# Substitutions in a minibinder against PF1231

A helical glycine, with no side chain to cover its backbone, was the most distinctive residue of the site on the target, the uncharacterized HTH-type transcriptional regulator PF1231 from Pyrococcus furiosus. The site combined a leucine-rich helical face with a neighbouring β-strand.

Target sequence: MLDELDKRILYFLQEDGRRSYSEIARILGVPESTVRVRVKKMLKNGIIRKFAALINPFKAGYEIVAVIAVDVEPNKVREVAEKLAELNEVDVLGIATGAHDIFMQVTVKSLRELEEFLLDKLGKIEGIKSTETSILTSVKKWGYARVF

Starting 80-residue minibinder: SKPELARFFDQFEANNARAERRADLPPDVQIHTRIKVRYLGDHPNLYVQVRGFDRDGNQIFRAEQSLIDGRPSEFRVRVR

Predicted complex (target, then binder):
């Protein structure tokens, strides 16, 4: 359960994950050791999943970011989702309700690699009935959930 | 087969590039691409669609083609 101090620590770390614990502690009026213990606890219990750089793939030699909806044979959704989640090209993947069984975002270097991904890699996974791919023309917001 | 599918994508890209040049699309046109694949059956079926939109969100270009049971459909294009 998050208390108010935890939420304030998270606010600063979501703004800049490299911010020092001593700086956060000074701003919040608490000992540095208090901040360190709270962050360690939030890592251990999974509230903070990890610290990592957020990359703009278009500036790193990747031309294509695409969203793929996947329809799967009955009773194979969890198995297929697990296999898809292992693919390095997949950034995020979820099993969904509604018109499709799985949604995922993929990042590849080129349209040729997207074609190979759709036909070769997905074609080898038993249980996939169909996919529908939309290529993102621009990304207006980078990052993932910022709730504090 | 994989060579046939790769040939379809290459041909679509070439045809689409020619259609875009003939349409003389503005440099800020927003291109939306959709690809549908059906994996079940003797041959994968494919559908590729490219649409172009102006700054106001009006569709000013559409190109599309399918590959059904190894046979490509007519390459279809509409320009405003």
């Amino acid at each position: 359960m998050l208390d108010e101090l935890d939420k304030r620590i998270l606010y600063f770390l979501q703004e800049d994950g490299r911010r020092s614990y001593s700086e956060i502690a000074r701003i919040l009026g608490v000992p540095e050791s208090t901040v360190r213990v709270r962050v360690k606890k939030m890592l251990k219990n999974g509230i903070i999943r990890k610290f990592a750089a957020l990359i703009n793939p278009f500036k790193a030699g990747y031309e294509i970011v695409a969203v793929i909806a996947v329809d799967v044979e009955p009773n194979k959704v969890r198995e297929v989702a697990e296999k898809l989640a292992e693919l390095n090209e997949v950034d995020v993947l979820g099993i969904a309700t509604g018109a499709h069984d799985i949604f995922m975002q993929v990042t590849v270097k080129s349209l040729r690699e997207l074609e190979e991904f759709l036909l070769d890699k997905l074609g080898k996974i038993e249980g996939i009935k169909s996919t529908e791919t939309s290529i993102l023309t621009s990304v207006k917001k980078w990052g993932y959930a910022r709730v504090f | 087969s994989k060579p046939e599918l790769a040939r379809f994508f290459d041909q679509f890209e070439a045809n689409n590039a020619r259609a875009e040049r003939r349409a003389d699309l503005p440099p800020d046109v927003q291109i939306h691409t959709r690809i549908k694949v059906r994996y079940l059956g003797d041959h994968p079926n494919l559908y590729v669609q490219v649409r172009g939109f102006d700054r106001d969100g009006n569709q000013i270009f559409r190109a599309e083609q399918s590959l059904i049971d190894g046979r490509p459909s007519e390459f279809r294009v509409r320009v405003r």

In the starting design, binder residues Thr33, Ile35, Val37 and Tyr39 paired backbone to backbone with target Ile135, Thr133, Thr131 and Lys129, respectively, and the tyrosine reached the glycine, Gly123. The binder's first helix lay across target Leu111, Glu115 and Leu119. All structures and binding effects described here were computed, and only experiments could confirm them.

1. Arginine in place of binder Lys36 was predicted to be equivalent to the running best, then the starting design. The lysine had rested against target Glu132, whereas the arginine formed a salt bridge with it. Further along the strand, binder Gln30 lost its hydrogen bond to target Thr137, and binder His32 lost contact there. The ion pair brought no net gain, and Lys36 stayed.

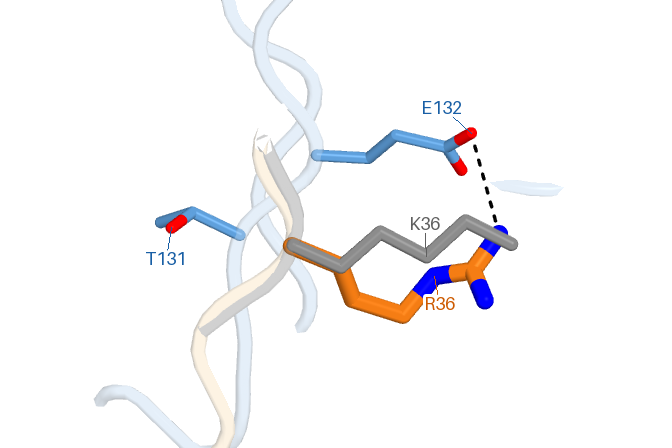
Arginine (orange) in place of binder Lys36 (gray), with target Thr131 and Glu132 in blue. Only one of the repeated predictions is pictured each time, with dashes for its possible hydrogen bonds; the description keeps to bonds found in a majority of the models.

2. Aspartate in place of binder Leu5, together with arginine in place of Glu13, left predicted potency about equal to that of the running best. The aspartate gave up the leucine's contact with target Leu119 and only grazed target Glu115. The arginine still lay against target Leu111 and removed a negative charge from beside Glu115. A hydrophobic loss and an electrostatic gain may have cancelled, but the effects could not be separated. Neither substitution was kept.

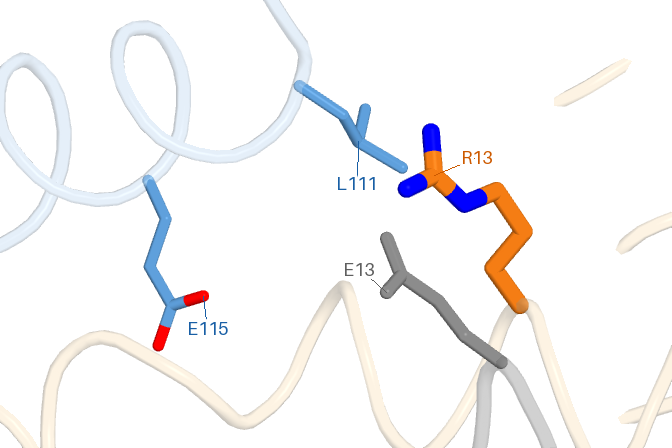
Arginine in place of binder Glu13, with target Leu111 and Glu115.

3. With serine in place of binder Tyr39, computed binding came out far weaker than for the running best. The tyrosine had nestled among target Leu118, Leu122, Gly123 and the stretch from Ile128 to Thr131, hydrogen bonding to Thr131 and to the Leu118 backbone. Serine retained only the backbone pairing with target Lys129. It was presumably too short to fill the space between helix and strand or to bring its hydroxyl to the same partners.

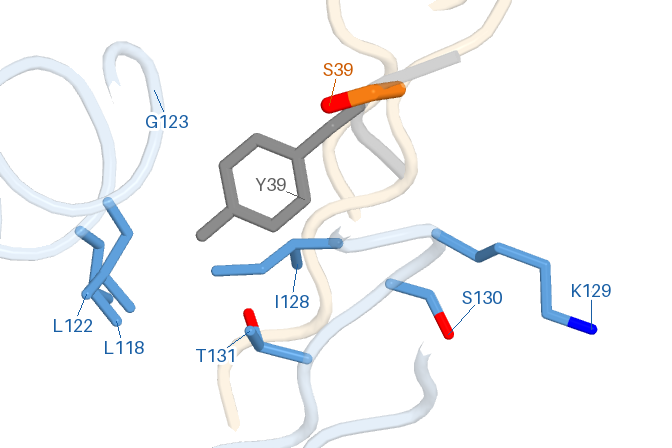
Serine in place of binder Tyr39, with target Leu118, Leu122, Gly123, Ile128 and Thr131.

4. Tryptophan in place of binder Tyr39 seemed to leave predicted affinity lower. The indole preserved much of the packing, including that with target Leu122, Gly123 and Ile128, but lacked the hydrogen bonds to target Leu118 and Thr131. This suggested that aromatic bulk met only part of the pocket's needs, and Tyr39 was retained.

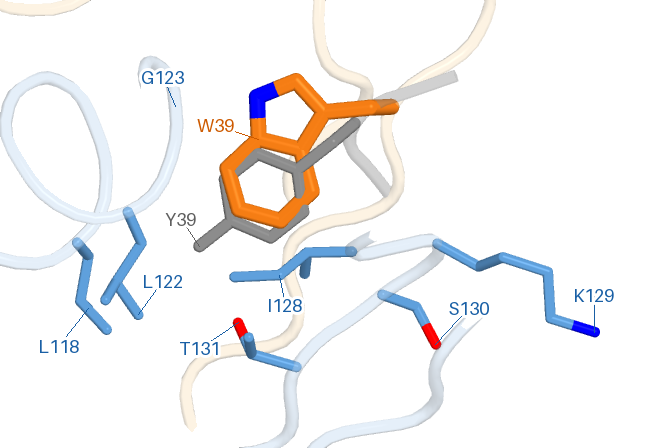
Tryptophan in place of binder Tyr39, with target Leu118, Leu122, Gly123, Ile128 and Thr131.

5. Glutamine in place of binder Arg34, with phenylalanine in place of Leu46, gave weaker predicted binding than the running best. The glutamine lost the arginine's salt bridge to target Glu132 and merely brushed the target strand. From the binder's second strand, Phe46 pressed against target Leu119, which the leucine had scarcely reached, while binder Phe9 lost its contact there. Crowding around Leu119 was one possible cause, although neither substitution could be blamed alone. Both were dropped.

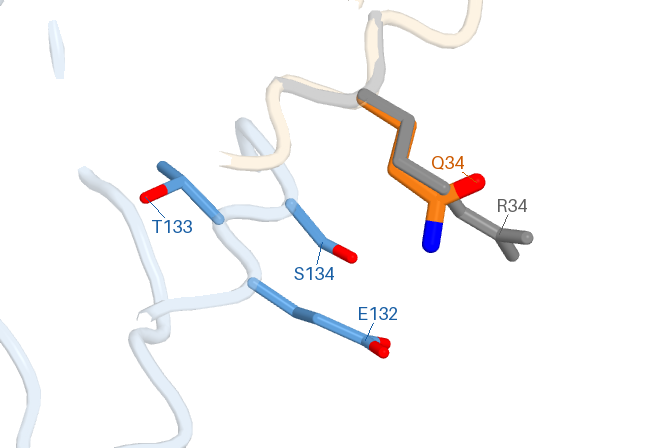
Glutamine in place of binder Arg34, with target Glu132, Thr133 and Ser134.

6. Leucine in place of binder Ile31, with arginine in place of Lys36, rendered the modelled binder about as potent as the running best. Either side chain at position 31 only skimmed target Thr137. Arg36 again formed a salt bridge with target Glu132 without evident benefit, perhaps because pairing charges costs them some of their hydration. The starting design remained the running best.

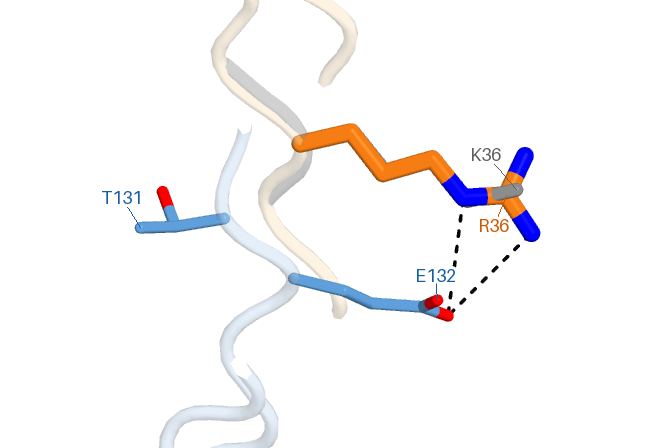
Arginine in place of binder Lys36, with target Thr131 and Glu132.

7. With proline in place of binder Arg34 and arginine in place of Ile35, predicted binding came out far weaker than for the running best. The complex could not be modelled reliably, so the new contacts were unknown. Arg34 had paired with target Glu132, while Ile35 had covered target Leu118 and bonded to the Thr133 backbone. Proline tends to disrupt a strand, and arginine would put a charge against a hydrophobic surface, so either might have undone the pairing.

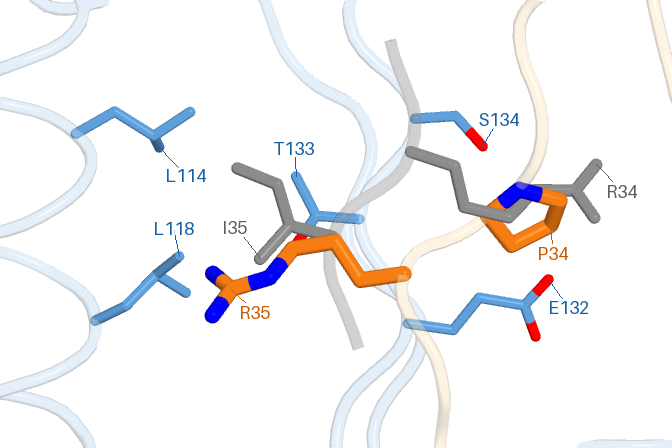
Proline in place of binder Arg34 and arginine in place of Ile35, with target Leu114, Leu118, Glu132, Thr133 and Ser134.

8. Arginine in place of binder Lys2 appeared to leave computed affinity where it was. The lysine had formed a salt bridge with target Asp120, whereas the arginine made only glancing contact with target Leu119 and Asp120. That bridge, from a terminal loop, probably contributed little. The substitution was not carried forward.

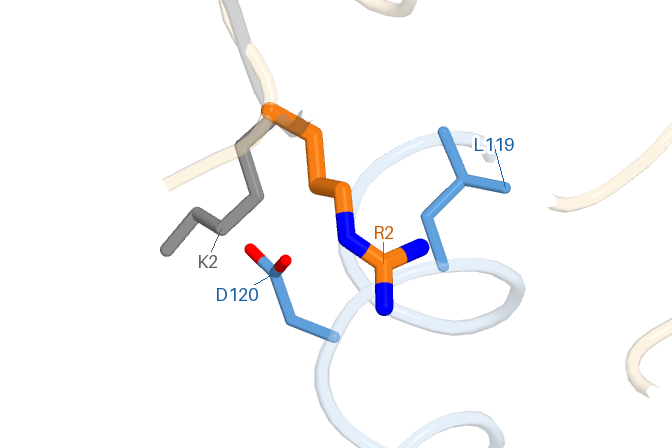
Arginine in place of binder Lys2, with target Leu119 and Asp120.

9. Alanine in place of binder Pro44 gave slightly stronger predicted binding than the running best, and was kept. Neither residue touched the target consistently, and binder Leu40 lost contact with target Lys129, so the contacts did not explain the gain. Position 44 lay in the binder's second strand, where relieving proline's backbone constraint may have helped the fold.

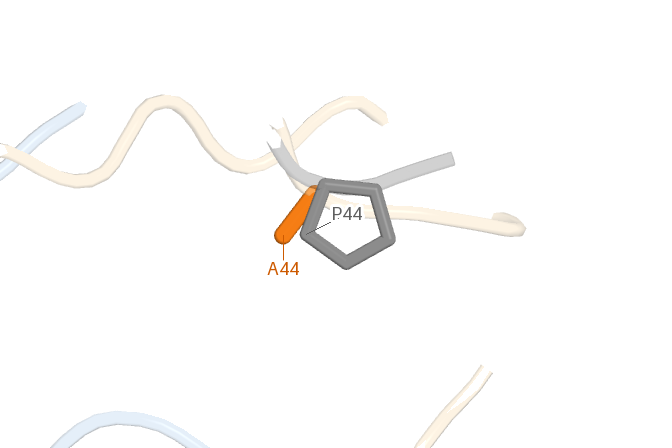
Alanine in place of binder Pro44, with no target residue near enough to be drawn.

10. Leucine in place of binder Arg34 was predicted to render the binder more potent than the running best, and it joined Ala44. The leucine still leaned on target Glu132, though the salt bridge was gone and no new contact appeared. A smaller, uncharged side chain may have been easier to accommodate on the pairing strand, but the contacts alone offered no explanation.

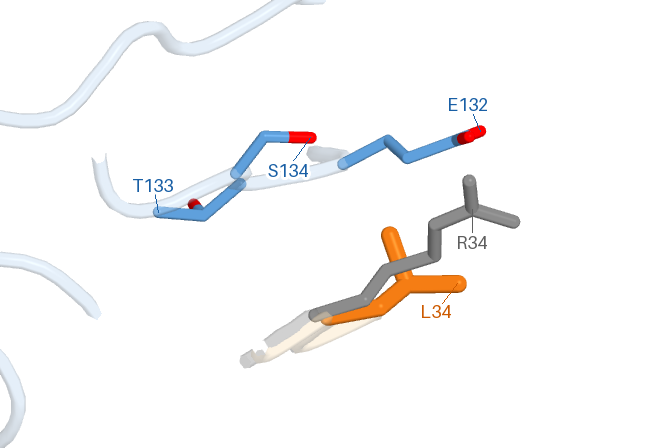
Leucine in place of binder Arg34, with target Glu132, Thr133 and Ser134.

11. With histidine in place of binder Lys36, modelled binding came out about equal to the running best. Histidine lay against target Glu132 just as lysine had, and nothing else shifted. Taken with the arginine variants, this pointed to a tolerant position, and Lys36 stayed.

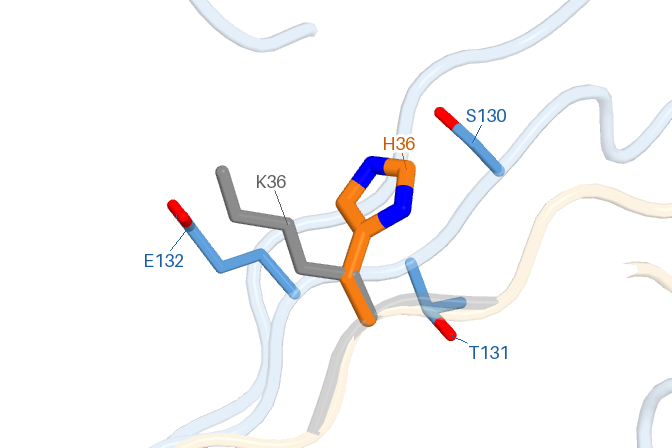
Histidine in place of binder Lys36, with target Ser130, Thr131 and Glu132.

12. Isoleucine in place of binder Leu5, with phenylalanine in place of Tyr39, seemed to leave predicted affinity lower. The isoleucine maintained contact with target Leu119. The phenylalanine still met target Leu122, Gly123 and Ile128, but its packing was less extensive and it had no hydroxyl to offer Thr131 or the Leu118 backbone. Given the tryptophan result, the missing hydroxyl was the likelier cause, though this trial did not isolate it. Neither substitution was kept.

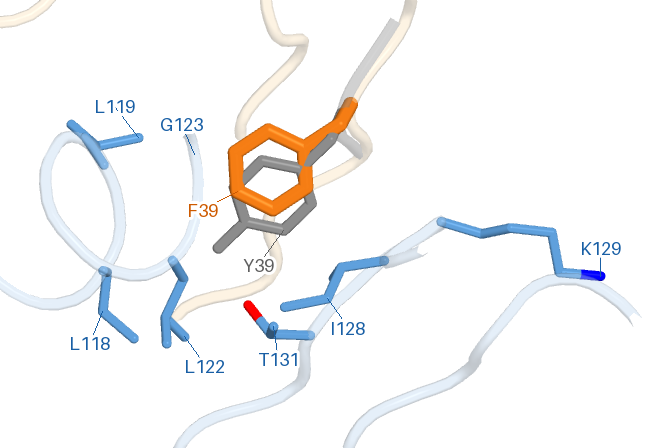
Phenylalanine in place of binder Tyr39, with target Leu118, Leu122, Gly123, Ile128 and Thr131.

13. Asparagine in place of binder Leu34 was computed to be equivalent to the running best. It kept the contact with target Glu132 and added hydrogen bonds to that residue and to the Thr133 backbone, while binder Gln30 came away from target Thr137. Since a polar residue of similar size did as well, leucine's advantage over arginine was probably not simply hydrophobic. Leu34 remained.

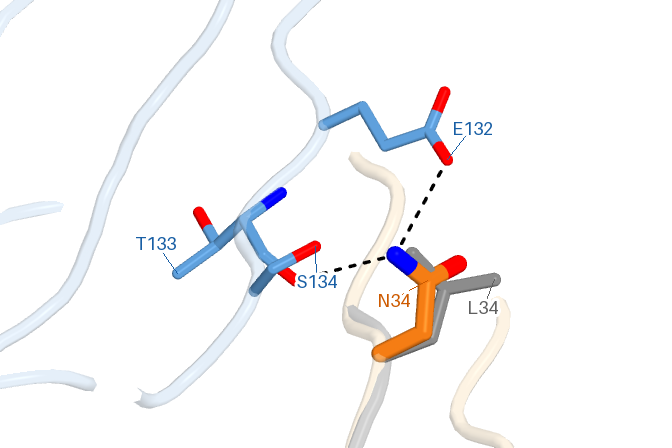
Asparagine in place of binder Leu34, with target Glu132, Thr133 and Ser134.

14. Arginine in place of binder Lys2, now alongside Leu34 and Ala44, left expected potency level with the running best. This time the arginine preserved the salt bridge to target Asp120 and also lay against target Leu119. Having made no difference with or without the bridge, it again suggested that little depended on this side chain, and Lys2 was retained.

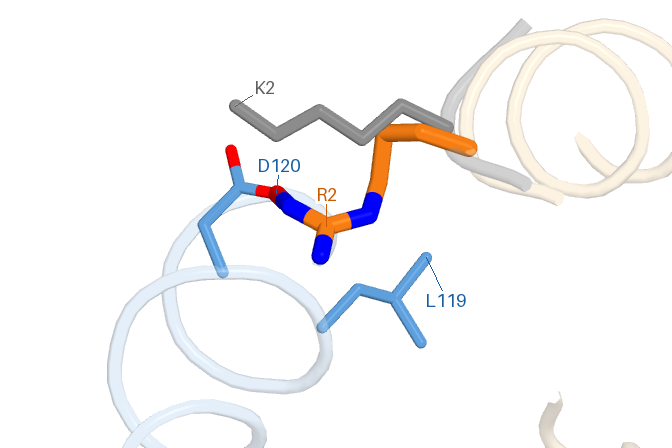
Arginine in place of binder Lys2, with target Leu119 and Asp120.

15. With arginine in place of binder Gln30, predicted binding came out weaker than for the running best. The glutamine had touched and hydrogen bonded to target Thr137, whereas the arginine found no lasting partner. Elsewhere, binder Glu13 left target Leu111, and binder Lys2 lost its salt bridge and sat near the like charge of target Lys124. The Thr137 contacts had been lost without penalty in trial 13, so the added charge or these wider shifts may have mattered more. Gln30 stayed.

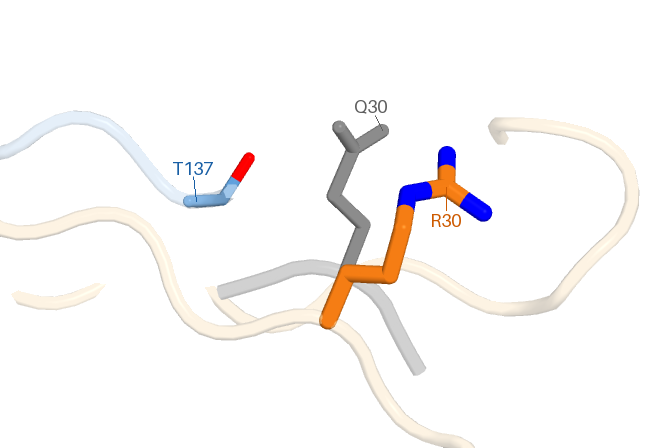
Arginine in place of binder Gln30, with target Thr137.

16. Methionine in place of binder Ser1, with tyrosine in place of Glu13, appeared to leave computed affinity higher, and both were carried forward. The serine had made no persistent contact, but methionine stretched across target Arg112, Glu115 and Leu119, its backbone hydrogen bonding to Asp120 as binder Lys2 lost its salt bridge there. The tyrosine kept the contact with target Leu111 and exchanged a likely repulsion from Glu115 for a hydrogen bond. Both changes made chemical sense, but neither could be credited alone.

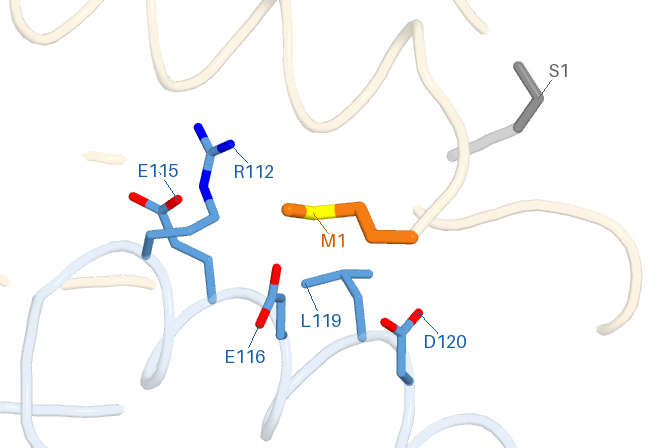
Methionine in place of binder Ser1, with the old binder laid onto the new pose beside target Arg112, Glu115, Glu116, Leu119 and Asp120.

17. Glutamate in place of binder Gln30 matched the running best in predicted binding. By now the glutamine only grazed target Thr137, and glutamate restored close contact and a hydrogen bond. Meanwhile binder Tyr13 lost its hydrogen bond to target Glu115, and binder Leu34 parted from target Glu132. These changes may have balanced, and the substitution was not kept.

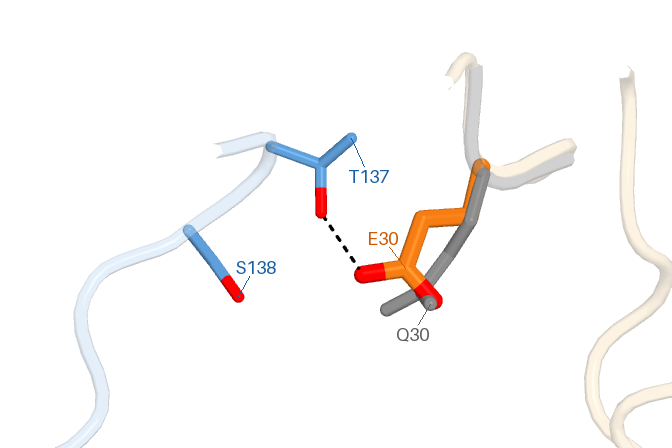
Glutamate in place of binder Gln30, with target Thr137 and Ser138.

18. Leucine in place of binder Ile31 and arginine in place of Lys36, repeated in this later background, rendered the modelled binder about as potent as the running best. Position 31 stayed at the fringe of target Thr137, and Arg36 once more added a salt bridge to target Glu132 with no net benefit. Neither was adopted.

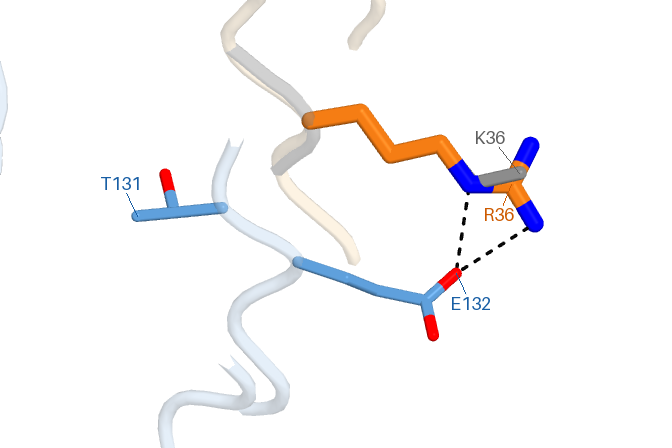
Arginine in place of binder Lys36, with target Thr131 and Glu132.

The best design overall was that of trial 16, with methionine in place of Ser1, tyrosine in place of Glu13, leucine in place of Arg34 and alanine in place of Pro44. It was predicted to bind far more strongly than the start, and its interface was modelled with confidence.

Final sequence: MKPELARFFDQFYANNARAERRADLPPDVQIHTLIKVRYLGDHANLYVQVRGFDRDGNQIFRAEQSLIDGRPSEFRVRVR

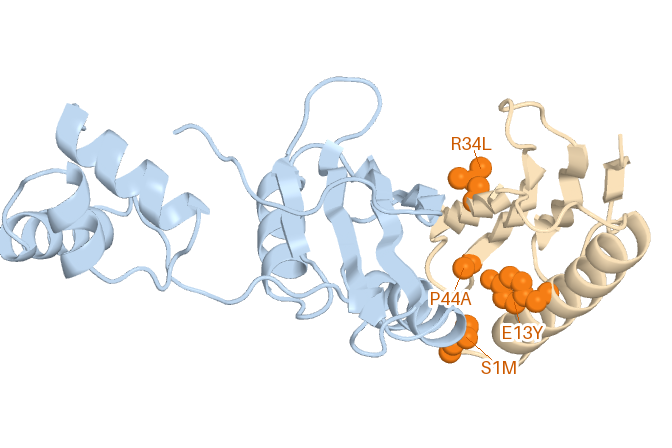
The whole final complex, with the target pale blue, the binder pale orange and the side chains that differ from the start as orange spheres.

The predictions favored a binder that paired with the target strand through positions 33, 35, 37 and 39, with hydrophobic Ile35 and Val37 facing target Leu118. The clearest preference was for tyrosine at binder position 39, its ring beside target Gly123 and its hydroxyl linking helix and strand. Over the target helix, the favored design set nonpolar Met1, Leu5, Phe9 and Leu46 around target Leu119, and uncharged Tyr13 beside target Leu111 and Glu115, although Met1 and Tyr13 were only assessed together. Binder position 34 did best with a medium-sized neutral residue, leucine or asparagine, and position 44 slightly preferred alanine to proline.

The changes to avoid in the binder, by the same predictions, were replacing Tyr39, putting arginine at position 30, combining Gln34 with Phe46, and bringing Pro34 and Arg35 into the pairing strand. Salt bridges to target Asp120 and Glu132 offered little computed benefit.